Side-chain replacements in a minibinder against KWG leptospira

The target is the protein KWG leptospira from Clostridium, possibly just one domain of it.

Target sequence: MEKIYDNHESVVGYTENGVVFDSYNNIIGYVDDPVLMDCYGNPLGFVSNSVIYSVDGYPIAYFDGWNIRSVATGKRLGRVNSSWWGLLAAGLLLGWAFSGSGYGYGPSAGINVGAYGYIW

Starting minibinder sequence: NLPELVKPMKKFFKWLLKKAKDKKTPASLRKSYIRHLKLIVKMFPNTKDKEFRKLIKEFLDFIQ

All structures and binding outcomes here are computed predictions, and none has been checked by experiment.

The first variant uses the starting design as its parent. Swap in L29N and the design ends up a weaker predicted binder. L29, in the binder's second helix, rests against G41 and N42 in a target loop. Asparagine gives up that packing and forms a hydrogen bond to the backbone of target Y40, while binder P8 loses its contact with target S48. The new bond apparently does not cover these losses in this parent, so L29 stays.

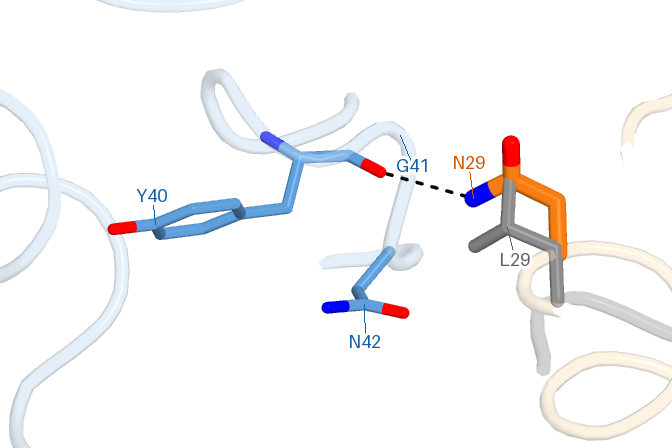
L29N beside target Y40, G41 and N42, with the old side chain in gray, the new one in orange and target residues in blue. Throughout, dashed lines are the polar contacts of just the one model drawn; the text goes by what most predictions agree on, which may be fewer bonds.

Once P8I is introduced, predicted binding becomes far weaker. P8, in the first helix, sits against the target strand residues F46, S48 and Y53. With isoleucine there, the binder can no longer be placed reliably on the target. Both side chains are nonpolar, so the likely issue is shape: proline is a compact ring that also restricts the backbone, while isoleucine branches outward.

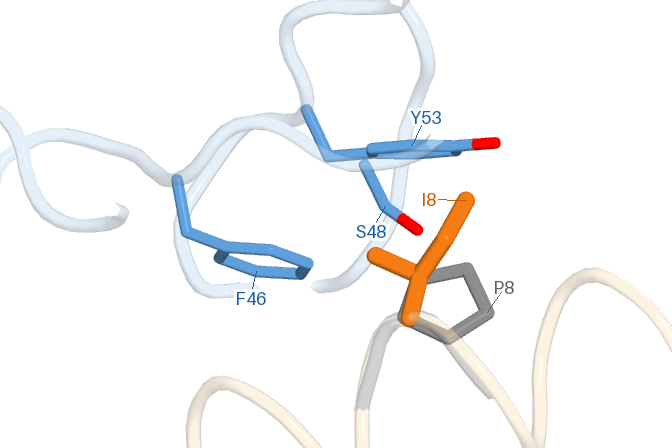
P8I, laid onto the parent's pose, with target F46, S48 and Y53.

With L5Y in place, predicted binding falls sharply. L5, near the start of the first helix, lies against target Y53 and G57. The variant has no dependable binding mode from which to read new contacts. A rigid aromatic ring with a polar tip may simply fit this spot less well than leucine does.

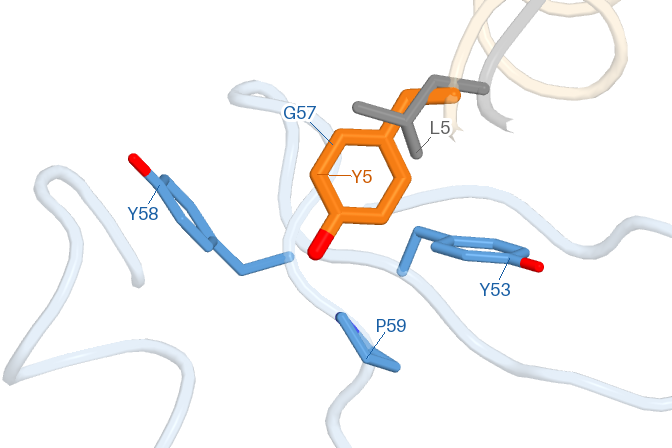
L5Y with target Y53, G57, Y58 and P59.

K24M is strongly unfavorable for predicted binding to the target. K24 lies in a binder loop and has no lasting contact with the target, yet methionine leaves the arrangement of the complex uncertain. The contacts do not explain this. The replacement removes a charge and adds a greasy group, which could affect the binder itself.

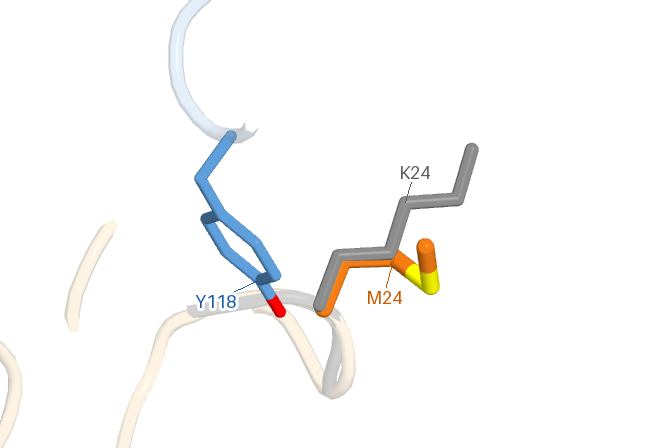
K24M, laid onto the parent's pose, with target Y118.

With K19Y, the binder's predicted hold on the target loosens greatly. K19, in the first helix, forms a salt bridge with target D32. Tyrosine has no positive charge to pair with that carboxylate, and the variant finds no trustworthy docking position. The charge pair is probably an important anchor.

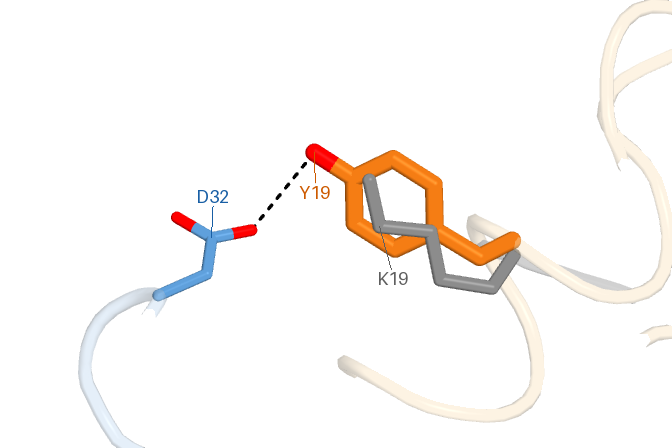
K19Y with target D32.

Swap in T47I and the result is a much weaker predicted binder. T47 is in a binder loop away from the target, so no direct contact accounts for the unreliable placement that follows. Threonine hydroxyls often steady loops by bonding to nearby backbone, which isoleucine cannot do, but that is only a possibility here.

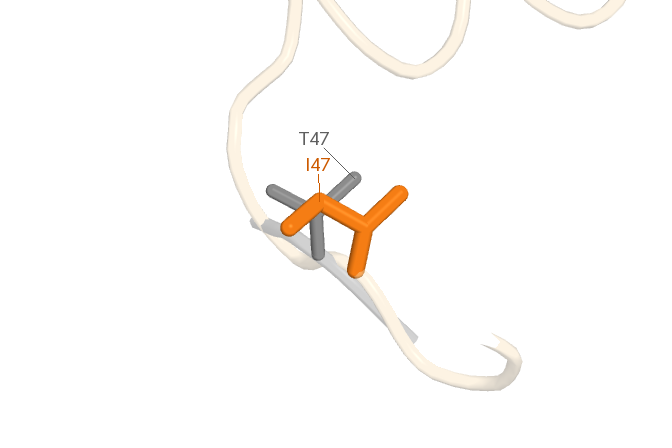
T47I, with no target residue close enough to be drawn.

Once P8R is introduced, the design becomes a far poorer binder in the prediction. The small ring that meets target F46, S48 and Y53 gives way to a long, charged side chain, and no clear binding mode remains. Isoleucine and arginine differ greatly in chemistry, so their shared outcome points toward proline's size or backbone geometry.

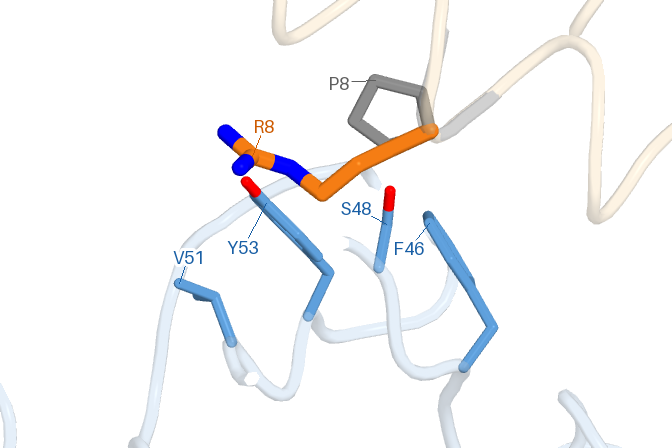
P8R, laid onto the parent's pose, with target F46, S48, V51 and Y53.

With S28H in place, predicted binding rises. S28, in the second helix, makes no consistent contact with the target, whereas the longer histidine just reaches target Y40. An imidazole ring can interact favorably with a tyrosine, although so light a contact may be only part of the reason. S28H is carried forward into the new parent.

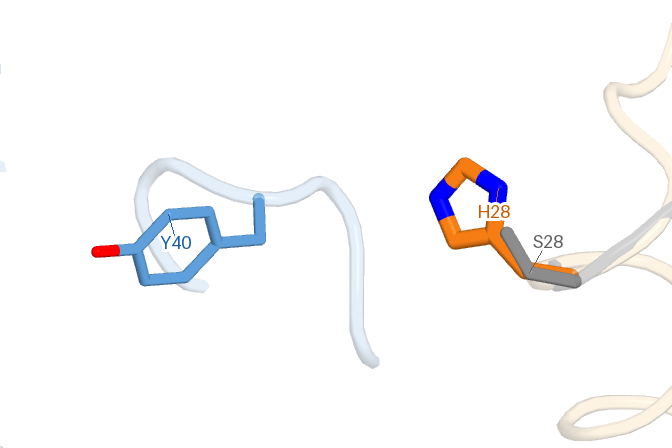
S28H with target Y40.

W15Y has a large unfavorable effect on predicted binding. W15, in the first helix, lies against target D32, P34, V35 and M37, and hydrogen bonds to D32, including its backbone. With tyrosine, the binder's position becomes uncertain. Tyrosine is also aromatic and can donate a hydrogen bond, but its ring is smaller and its donor points elsewhere, so it probably cannot do both of tryptophan's jobs at once.

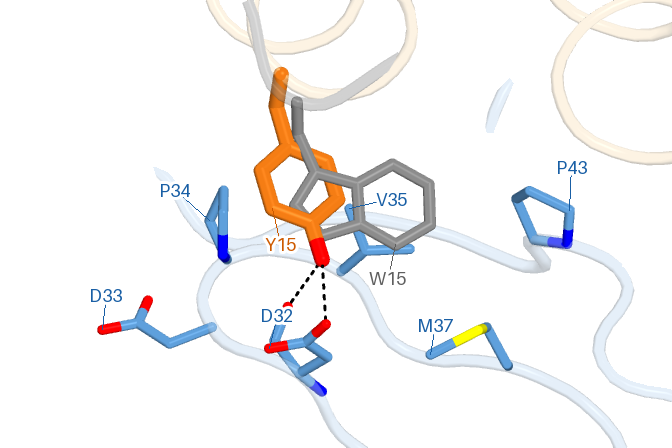
W15Y with target D32, D33, P34, V35, M37 and P43.

With S32N, the modelled hold on the target tightens. Binder S32, in the second helix, only grazes target N42 and P43, and asparagine does the same. A slightly longer polar side chain is plausible next to this loop, but the contacts show no change that explains the gain. The parent now carries S28H + S32N.

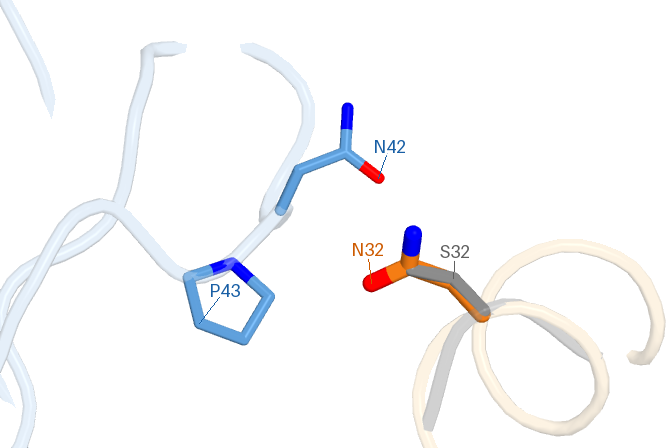
S32N with target N42 and P43.

Swap in K18R and the variant is predicted to bind much like the parent. K18, in the first helix, does not regularly meet the target. Arginine keeps the positive charge and brushes target D32, which binder W15 and K19 already engage. That marginal contact seems to add little, and K18 is retained.

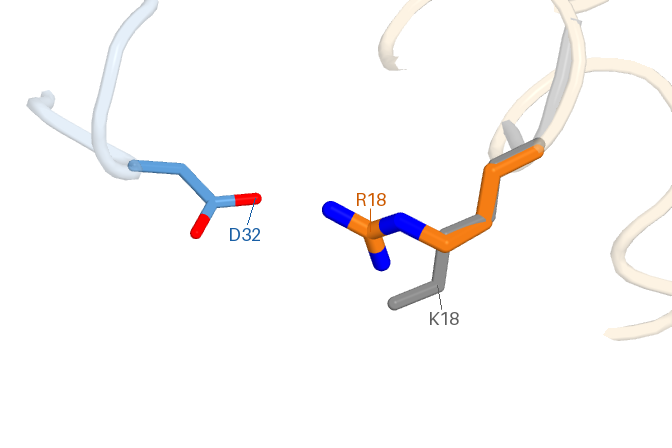
K18R with target D32.

Once M9F is introduced, the design becomes a tighter predicted binder. In this parent, M9 of the first helix contacts only target F46. Phenylalanine keeps that contact and extends to D56 and G57, while binder L5 loses touch with G57. A broad, flat ring probably covers this surface better than a flexible methionine, especially where glycine leaves the backbone accessible. The parent becomes S28H + S32N + M9F.

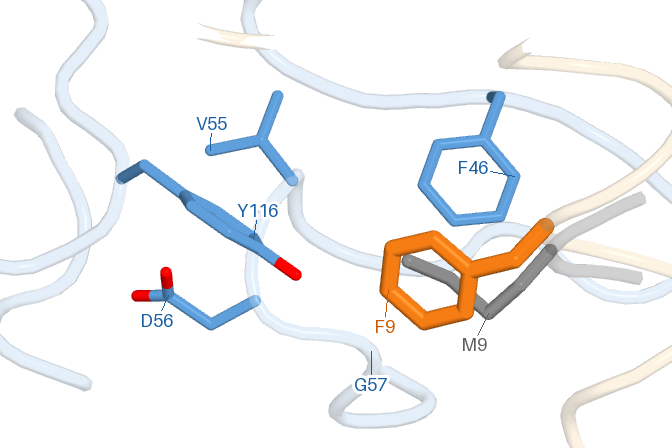
M9F with target F46, V55, D56, G57 and Y116.

With I40L in place, predicted binding drops steeply. Neither isoleucine nor leucine at this position in the second helix keeps a contact with the target, and the variant even gains a hydrogen bond from binder N32 to target N42. The contacts therefore do not explain the drop. Moving the side-chain branch may disturb the binder's own packing. An extra hydrogen bond does not guarantee a better design, and I40 stays.

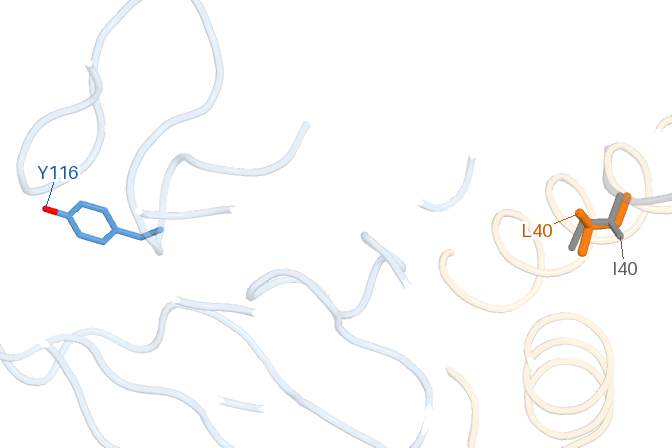
I40L with target Y116.

K7E has essentially no effect on predicted binding to the target. K7, in the first helix, lightly touches target S48 and N49. Glutamate skims only S48, and binder K11 gains a hydrogen bond to that same serine. Tolerance of a charge reversal suggests that position 7 is peripheral. The parent keeps K7.

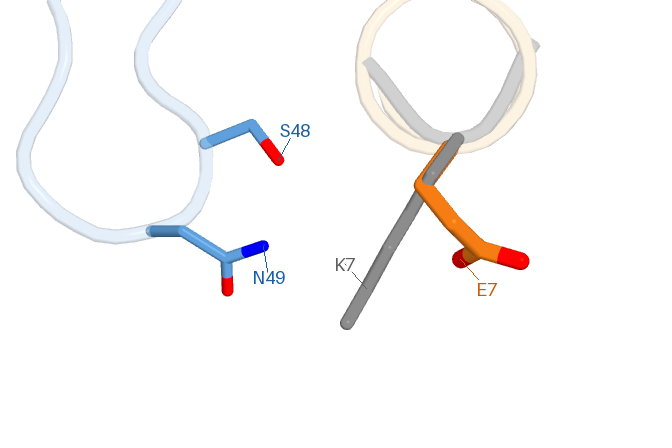
K7E with target S48 and N49.

With W15M, the computed hold on the target becomes far looser. Methionine is hydrophobic, but it lacks both the broad ring that covers target P34, V35 and M37 and a side-chain donor for D32. As with tyrosine, no reliable complex emerges. Together the two variants suggest that this site needs the particular shape and donor placement of tryptophan.

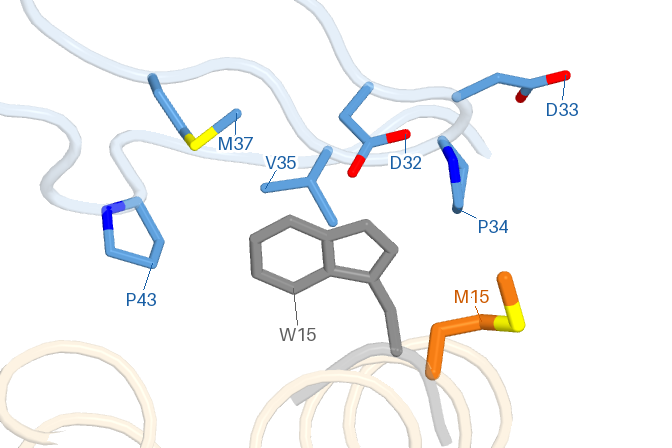
W15M with target D32, D33, P34, V35, M37 and P43.

Swap in P8W and the design ends up far weaker in predicted binding. The largest side chain replaces proline against target F46, S48 and Y53, and the binder's placement is again in doubt. Aromatic neighbors do not ensure that another ring will fit. Isoleucine, arginine and tryptophan are all bulkier than proline, consistent with a tight space, though a backbone role remains possible.

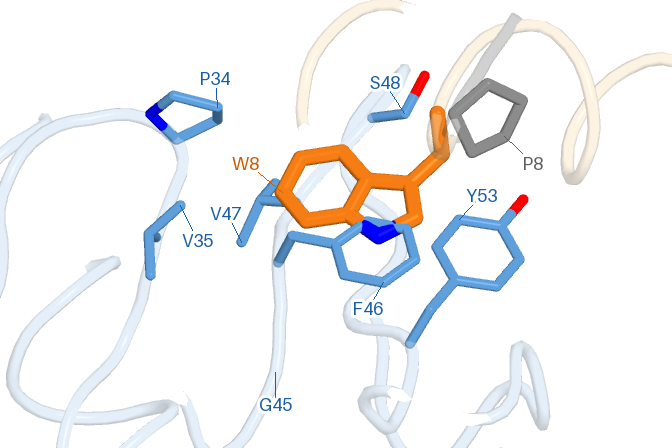
P8W, laid onto the parent's pose, with target P34, V35, G45, F46, V47, S48 and Y53.

Once L29N is introduced into the current parent, the binder is predicted to be neither tighter nor weaker. Asparagine again bonds to the backbone of target Y40. This time the leucine it replaces contacts only G41, and binder P8 loses nothing, so the exchange may cost less than it did in the starting design. The same replacement can fare differently in different parents. With no clear gain, L29 remains.

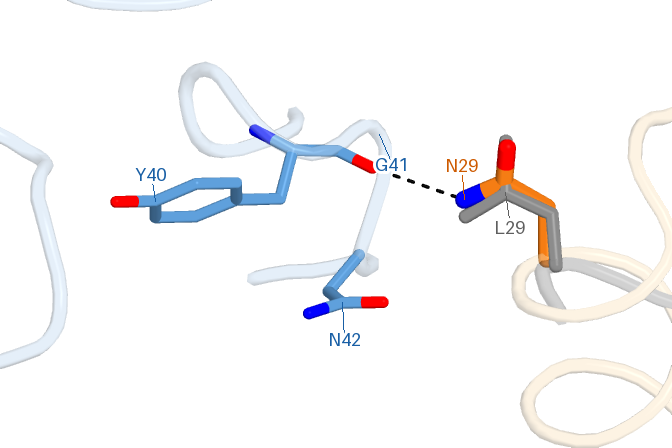
L29N in the later parent, with target Y40, G41 and N42.

The best design overall carries M9F + S28H + S32N. Its interface is predicted with confidence, and its computed binding is far better than that of the starting design.

Final sequence: NLPELVKPFKKFFKWLLKKAKDKKTPAHLRKNYIRHLKLIVKMFPNTKDKEFRKLIKEFLDFIQ

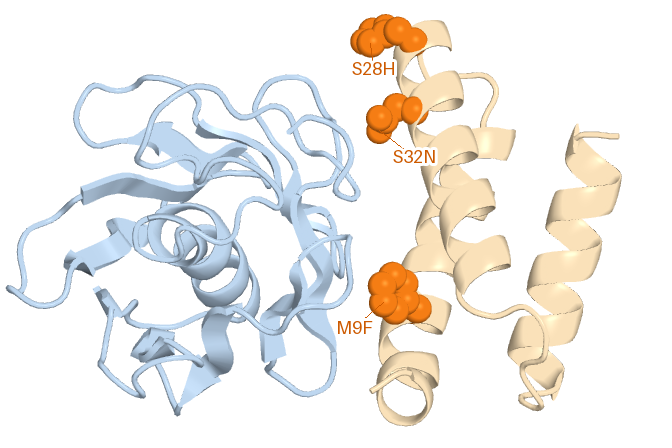
The final complex, with the target in pale blue, the binder in pale orange and the side chains that differ from the start as orange spheres.

The predictions favor a first helix with closely fitted nonpolar side chains: leucine at 5 against target Y53, compact proline at 8 against F46, S48 and Y53, and phenylalanine at 9 across F46, D56 and G57. Binder F12, never varied, meets V35, P43, F46 and V55. Around target D32, they favor tryptophan at 15 for packing and hydrogen bonding, and positively charged lysine at 19 for the salt bridge.

In the second helix, they favor histidine at 28 and asparagine at 32 beside the target loop from Y40 to P43. Binder L29 rests on G41, the untested Y33 bonds to the G41 backbone and contacts P43, and the untested H36 meets P43 and V55.

The predictions argue against added bulk at binder positions 5 and 8, smaller substitutes for W15, and loss of the charge at 19. They also favor keeping K24, I40 and T47, where the replacements tried are costly even though these residues have no lasting contact with the target.